# A nanobody against a fucose-specific lectin

A binder on a mixed protein surface has to cover nonpolar groups while leaving the polar groups between them with partners, whether protein or water. The site considered here, on the fucose-specific lectin of Sistotremastrum suecicum HHB10207 ss-3, posed this problem. Its strands and loops placed aliphatic and aromatic side chains among serines and charged residues.

Target sequence: MTMTSRAGASRPWPVVESVDGPDWTNGGAFFIRNKRQPDLYWSVSYAAQDVAIVVSETRRSKFRIWGSDIDHKDLDKVLIRSDRVTISPVSSEKSARVLYVHPSKAETNVVVLSGDKKEWRFGDLFGAFGTTWDDNETELVTYNEAEGEEWELC

The starting design was a nanobody (VHH) of 122 residues: QVQLQESGGGSVQPGGSLTLSCAASGYPLYLYPVGWFRQAPGKENEGVAAIPGIEGEITYADSVKGRFTISRDNAKDTVYLRMNSLKPEDTAIYYCASLKENSLRPSAAFYWGQGTQVTVSS

Predicted complex (target, then binder):
Amino acid sequence: MTMTSRAGASRPWPVVESVDGPDWTNGGAFFIRNKRQPDLYWSVSYAAQDVAIVVSETRRSKFRIWGSDIDHKDLDKVLIRSDRVTISPVSSEKSARVLYVHPSKAETNVVVLSGDKKEWRFGDLFGAFGTTWDDNETELVTYNEAEGEEWELC
Amino acid sequence: QVQLQESGGGSVQPGGSLTLSCAASGYPLYLYPVGWFRQAPGKENEGVAAIPGIEGEITYADSVKGRFTISRDNAKDTVYLRMNSLKPEDTAIYYCASLKENSLRPSAAFYWGQGTQVTVSS
Repeated sequence: MTMTSRAGASRPWPVVESVDGPDWTNGGAFFIRNKRQPDLYWSVSYAAQDVAIVVSETRRSKFRIWGSDIDHKDLDKVLIRSDRVTISPVSSEKSARVLYVHPSKAETNVVVLSGDKKEWRFGDLFGAFGTTWDDNETELVTYNEAEGEEWELC
Repeated sequence: QVQLQESGGGSVQPGGSLTLSCAASGYPLYLYPVGWFRQAPGKENEGVAAIPGIEGEITYADSVKGRFTISRDNAKDTVYLRMNSLKPEDTAIYYCASLKENSLRPSAAFYWGQGTQVTVSS
């Protein structure tokens, strides 16, 4: 009979599981998902009076992220947390009007799509966007600088 | 209250063409999927064409494929239905609607227009 002792092994303390993927570069188009619950993605949801940004396990939307102070030709520039960015859904129509993720004028902290530009800090994706439930059991993306969740681009 | 407004209906001979327009005041139609629907006398409302808001593809009913084209001009916030090679069976009241999804089902509509008559006869 052998005593079971799990040798700790020499495996180093893992900082990050290695994931090969694109750098978070200027002008890239990404899905945005919850880091702790990676089946939850940002998605566009049409409601009668506005178009909300929701989280969904079954639907996902792509978003293009531009650094506001970075030349659009600089596609190799890596975005950093202090960069000011816009977040726009990728449209299937080439000449579509550019839309922006923007705070709702109607509901405190909820984010919606708007034709008006809004600049966020790139770092807001890592701690300033949260969620709330609406009356129809839909989970809406919110902005609360101090109380958000961590999201990741993929 | 939101009200979509159709225009461009009228009478035309078979084989003719019409273009319908759909617009709204105070409502950002360019954000939404938009559909065209029609109802002929004694028939159920049926979807004709739908154009997506952000993502998706344009959809047509089989009966109009190749003859009708849906499009939008987001600068004017207007959706169009170009109808070519019109047939008597295209005679109906045509409605536009903003949609909760890119679909030809009338149950997907948030808001409807008042309708515009299209008549195709000799």

Residues are numbered sequentially along each chain, without an antibody numbering scheme. All structures and effects on binding were computed, and none was tested by experiment.

All three complementarity-determining regions (CDRs) of the nanobody reached the lectin. CDR1 lay across target Y46, D50, V51, R97 and L99. CDR2 met target Y46, S61, P89, S92 and L113, and CDR3 covered the target segment from Y46 to Q49. Each mutant was made from the running best, initially the starting design, and was compared with it.

## The outer contacts of CDR3 and CDR2

The mutation Y111->D replaced a CDR3 tyrosine that rested on target A48 and formed a hydrogen bond with target Q49. The prediction was a probable, and large, impairment of binding. The mutant had no reliable bound arrangement, so no new contacts could be assigned. Aspartate is short and charged, and it plausibly could neither cover the alanine nor reach the glutamine as the tyrosine had. The mutation was discarded.

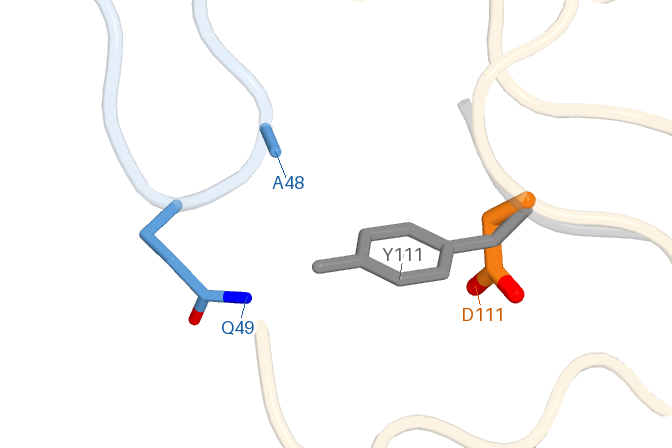
Y111->D, laid onto the earlier design's pose, is shown near target A48 and Q49, with the old side chain gray, the new one orange and the target's residues blue. Throughout, dashed lines are the polar contacts of just the one model drawn; only those that persist from model to model count as bonds in the text.

In CDR2, P52->K changed a proline that only grazed target S92. Its computed effect on binding was strongly unfavorable. No dependable complex emerged, and so faint an original contact did not explain the result. Proline restricts the backbone, however, and may have helped position binder I54 and G56, whose main-chain groups formed hydrogen bonds with the lectin. The starting design remained the running best.

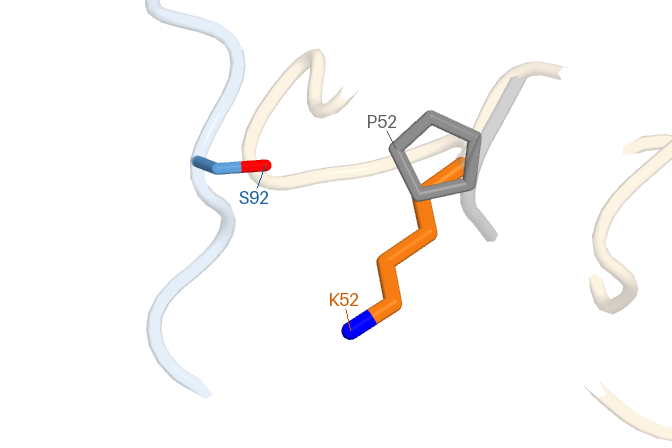
P52->K is superimposed on the earlier design's pose beside target S92.

P52->T put a small, branched residue in place of the same proline at the edge of target S92. This mutant appeared, in the model, to hurt binding severely. Its placement on the lectin was also uncertain, and it was set aside. Because threonine is compact and neutral, the length and charge of lysine could not account for both results. Loss of the proline's hold on the loop was the simpler inference.

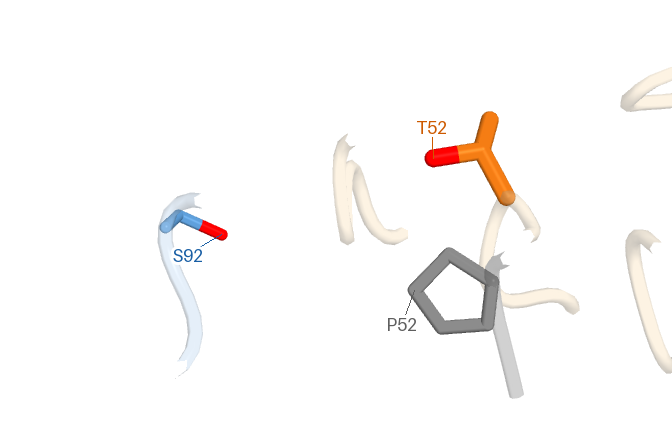
P52->T is shown with target S92.

## CDR1 against R97 and L99

Y30->Q exchanged a CDR1 tyrosine that lay against target R97 and L99. A major loss of binding was the probable result in the calculation, which found no convincing way to seat the mutant. An aromatic ring offers a broad face to both an arginine and a leucine. Glutamine has reasonable length but is flexible and ends in a polar amide, so it probably made a poor substitute for that face. The tyrosine was retained.

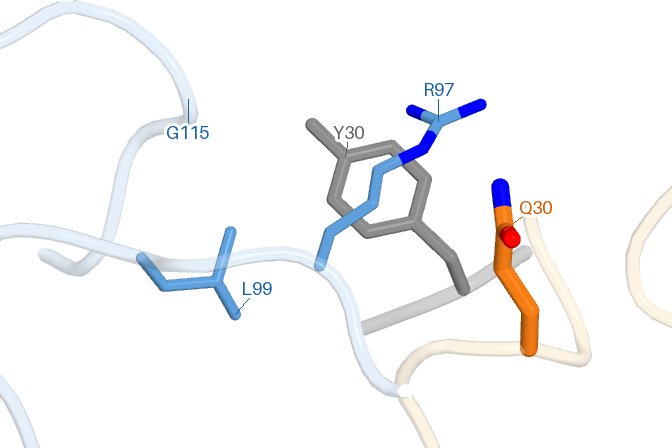
Y30->Q is shown among target R97, L99 and G115.

Y30->I presented an aliphatic side chain where the tyrosine had met target R97 and L99. The predicted effect was again highly unfavorable. With no well-defined complex, the explanation had to come from the chemistry. Isoleucine is hydrophobic, but it branches close to the backbone and has neither the reach nor the flatness of a ring. Nonpolar character alone was evidently insufficient, and the running best was unchanged.

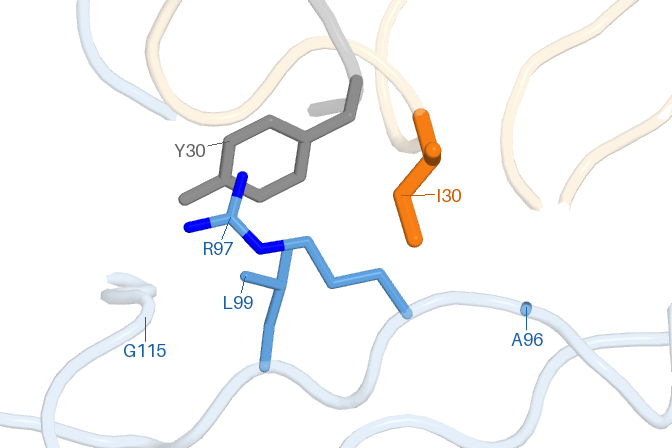
Y30->I is shown with target A96, R97, L99 and G115.

## CDR3 against A48 and Q49

Y111->H substituted a smaller ring for the CDR3 tyrosine that contacted target A48 and Q49. Modeling suggested that this hurt binding badly, and it gave no trustworthy picture of the bound mutant. Histidine is aromatic and can form hydrogen bonds, but it is more polar than tyrosine and does not extend as far. The position therefore seemed to need more than just any ring with a polar atom. The mutation was not kept.

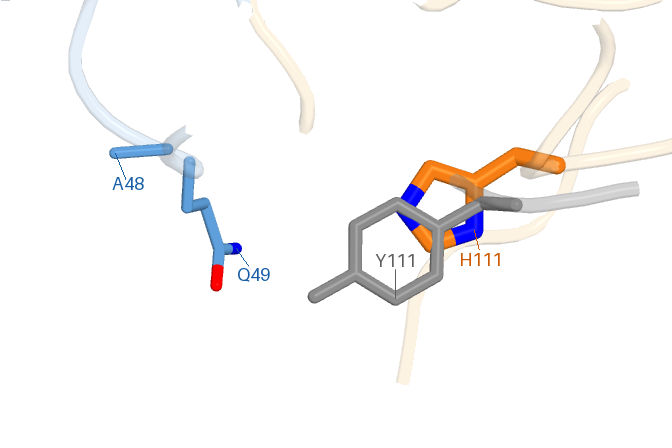
Y111->H appears beside target A48 and Q49.

Y111->V removed both the ring and the hydroxyl from the residue that covered target A48 and bonded to target Q49. The expected consequence was a severe impairment. This mutant could not be placed with confidence either, and it was dropped. An acid, a small aromatic residue and a small hydrophobic residue had now fared similarly. All were shorter than tyrosine, which suggested that size and reach mattered, whether for meeting the lectin or for supporting CDR3 itself.

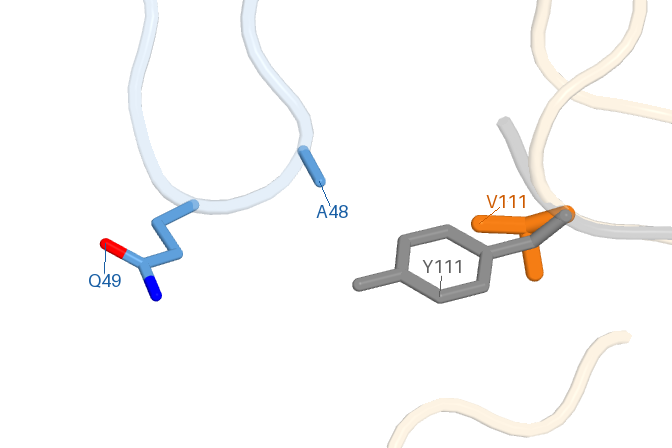
V111 of the Y111->V mutant is drawn with target A48 and Q49.

## CDR1 across Y46, V51 and L99

L31->G deleted a binder side chain that packed against target V51 and L99. The computed effect on binding was markedly unfavorable, and no credible bound structure was obtained. Glycine has no side chain with which to cover these hydrophobic residues, and it also makes a loop more flexible. Either change could have disturbed CDR1. The starting design stayed in place.

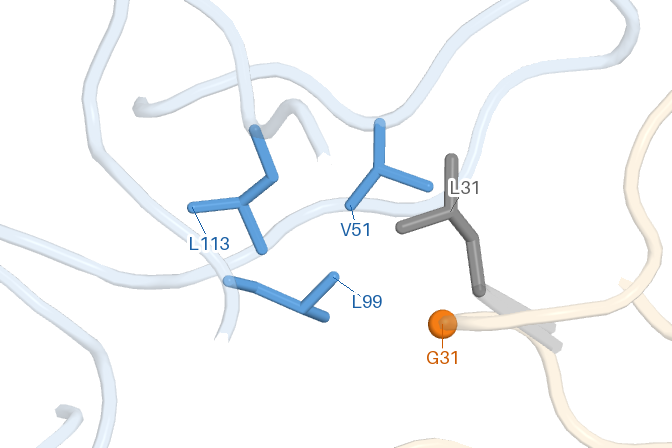
L31->G is laid onto the earlier design's pose near target V51, L99 and L113.

P33->N altered a CDR1 proline that sat against the ring of target Y46. By prediction, it seemed to weaken binding greatly. The mutant's position on the lectin was unresolved. Proline rings pack well on aromatic faces, whereas asparagine would have brought a polar amide to that surface. The mutation might also have loosened the backbone beside binder Y32, which contacted target Y46, D50 and V51 and formed hydrogen bonds with the main chain of target A47 and D50. The proline was preserved.

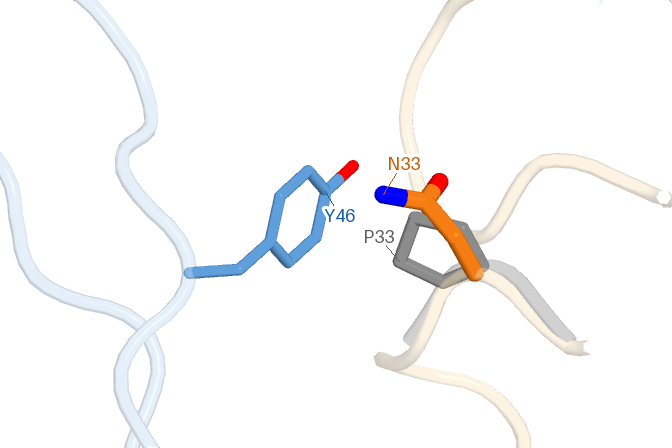
P33->N is overlaid on the earlier design's pose at target Y46.

L31->K placed a long, basic side chain where the binder's leucine had touched target V51 and L99. The model indicated a probable improvement in binding. The lysine still packed on both residues, and it added a salt bridge with target D50 and a hydrogen bond to the backbone of target L113. Elsewhere, binder N74 came into contact with target R97.

The two parts of lysine offered a likely explanation. Its methylene groups could take over the leucine's nonpolar role, which glycine could not, while its ammonium group reached polar partners bordering the patch. This mutant became the running best, and K31 was carried forward.

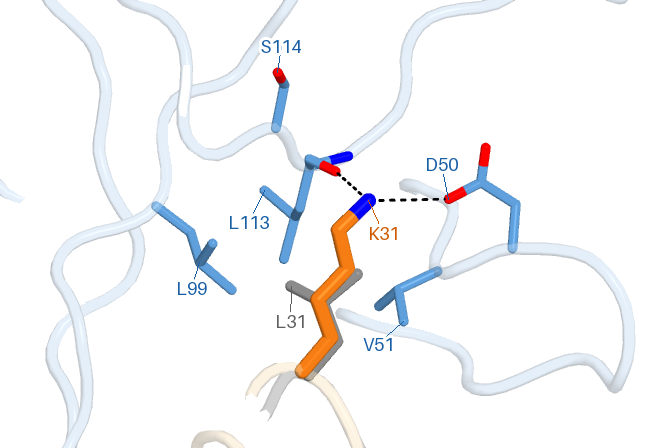
L31->K is shown among target D50, V51, L99, L113 and S114.

Y30->F removed only the hydroxyl from the binder tyrosine that lay on target R97 and L99. Its predicted effect on binding was unfavorable, though less so than those of glutamine and isoleucine in the earlier background. Phenylalanine packed against the same target residues, consistent with the ring helping to hold the complex together. The contacts did not reveal why the hydroxyl was preferred, since no hydrogen bond to the lectin had been assigned to it. The running best kept Y30.

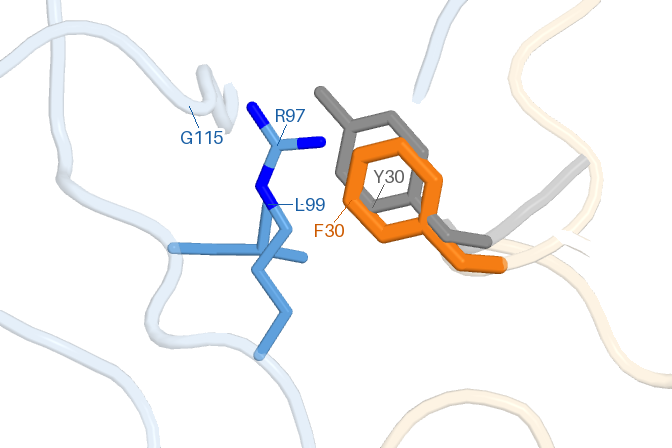
Y30->F is drawn with target R97, L99 and G115.

## CDR3 along Y46 to A48

F110->S replaced a CDR3 phenylalanine that spanned target Y46, A47 and A48. In the model, the mutation seemed roughly neutral for binding. Serine touched only A48, and the contact between binder N74 and target R97 disappeared. That so much packing could be given up suggested that the phenyl ring contributed little on balance, despite its extensive contact. With no clear gain, the mutation was not adopted.

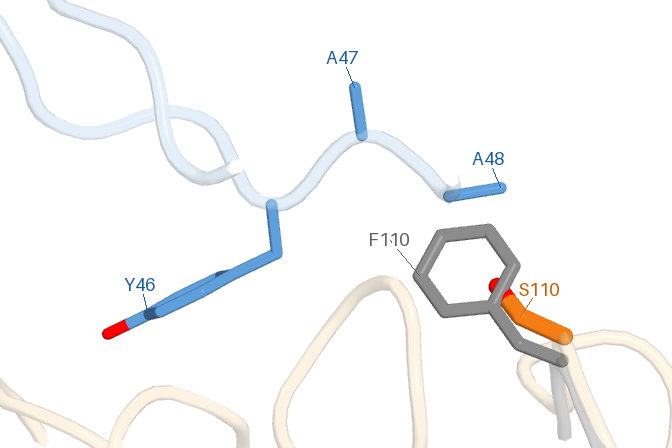
F110->S is shown alongside target Y46, A47 and A48.

## CDR2 near the serine-rich loops

I58->T changed a CDR2 isoleucine that had no persistent contact with the lectin. The predicted result was probably no real change in binding. Threonine likewise stayed clear of the target. It retains the branching of isoleucine while adding a hydroxyl, a difference that presumably mattered little outside the interface. The running best was left as it was.

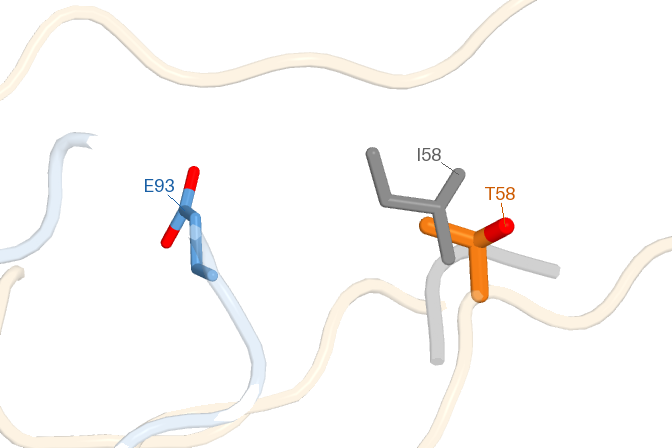
I58->T is shown in relation to target E93.

I58->V shortened the same noncontacting binder residue by one carbon. The computed effect on binding was essentially null. Valine just brushed target E93, and binder I54 lost a contact that it had made with target L99 in the running best. Neither shift appeared consequential. Position 58 thus seemed tolerant, at least of these branched residues, and the isoleucine remained.

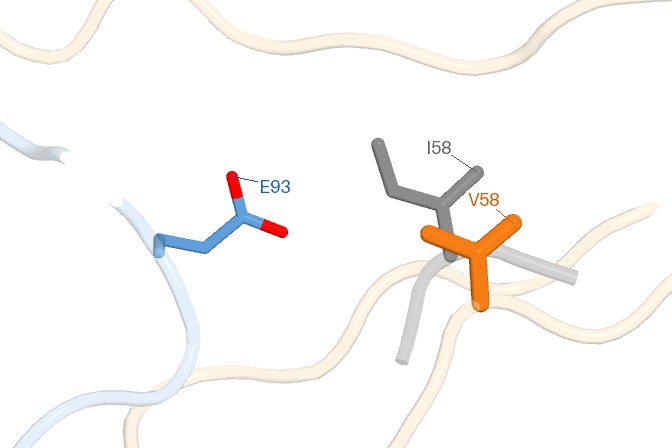
I58->V is shown near target E93.

E55->S shortened a CDR2 glutamate that, in the running best, packed against target S61 and formed a hydrogen bond with it. The calculation suggested serious harm to binding and yielded no reliable complex. Serine can form hydrogen bonds but probably could not span the same distance. It also lacked the negative charge, which may have suited a loop in which target R60 and K62 flanked S61, although no salt bridge had been seen. Reach and charge could not be separated by this mutant, which was discarded.

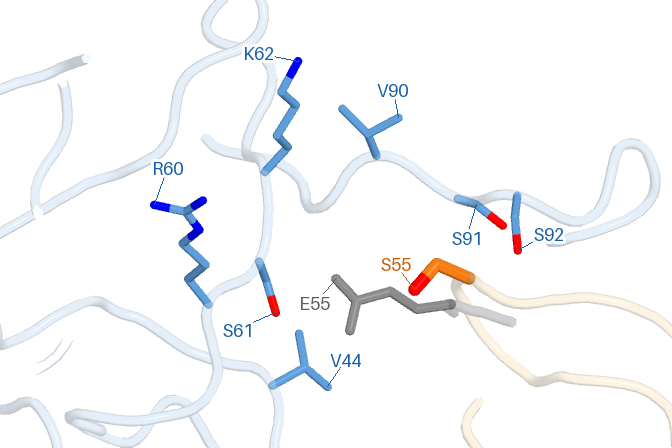
E55->S is laid onto the earlier design's pose amid target V44, R60, S61, K62, V90, S91 and S92.

## CDR3 beside A47 and A48

F110->L put an aliphatic side chain in place of the binder ring that covered target Y46, A47 and A48. A probable improvement in binding was predicted. Leucine packed on both alanines but no longer touched Y46, and binder I54 lost its contact with target L99.

The gain therefore did not come from additional contacts, and its cause remained uncertain. One reading fitted all three residues examined at this position: phenylalanine covered the alanines but was somewhat bulky, serine relieved the bulk but gave up coverage, and leucine balanced the two. This mutant became the running best.

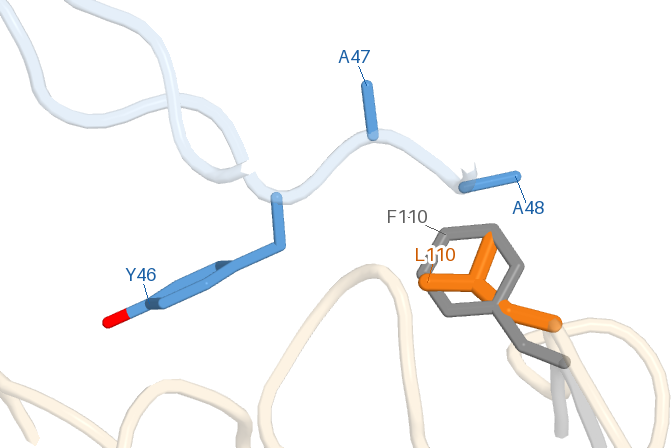
F110->L is drawn with target Y46, A47 and A48.

## The interface as a whole

The best design overall was L31->K/F110->L. It was predicted to bind far better than the starting design, although confidence in its modeled interface was only moderate.

Final sequence: QVQLQESGGGSVQPGGSLTLSCAASGYPLYKYPVGWFRQAPGKENEGVAAIPGIEGEITYADSVKGRFTISRDNAKDTVYLRMNSLKPEDTAIYYCASLKENSLRPSAALYWGQGTQVTVSS

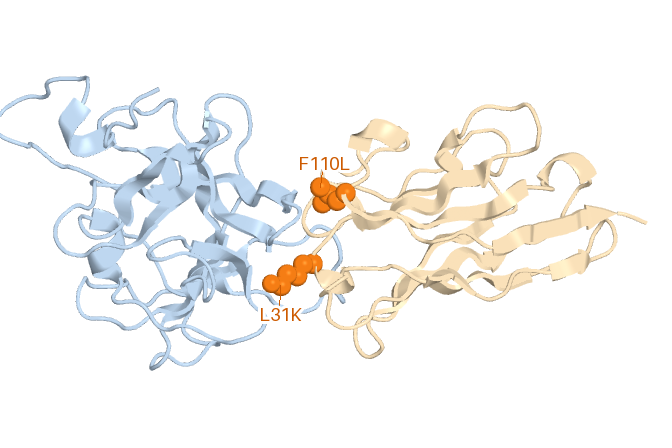
The whole final complex is shown with the target pale blue, the binder pale orange and the side chains that differ from the start as orange spheres.

The predictions favored a binder anchored through CDR1. Tyrosine at position 30 supplied a broad face for target R97 and L99, and proline at 33 rested on target Y46. Position 31 did best with lysine, whose nonpolar stem covered target V51 and L99 while its positive tip reached target D50 and the backbone of L113. Binder Y32, I54 and G56 provided further packing or hydrogen bonds, but they were never varied, so their importance was inferred from structure alone.

In CDR2, the predictions favored proline at 52, probably for loop shape, and glutamate at 55, facing target S61, while position 58 tolerated conservative changes. In CDR3, they favored a medium-sized hydrophobic residue at 110 against target A47 and A48, and tyrosine at 111. That tyrosine still packed on A48 in the final model, although its hydrogen bond to target Q49 was absent. The changes to avoid, by these calculations, were replacing either tyrosine with a smaller residue, exchanging either proline, removing the side chain at 31 and trimming the glutamate at 55 to serine.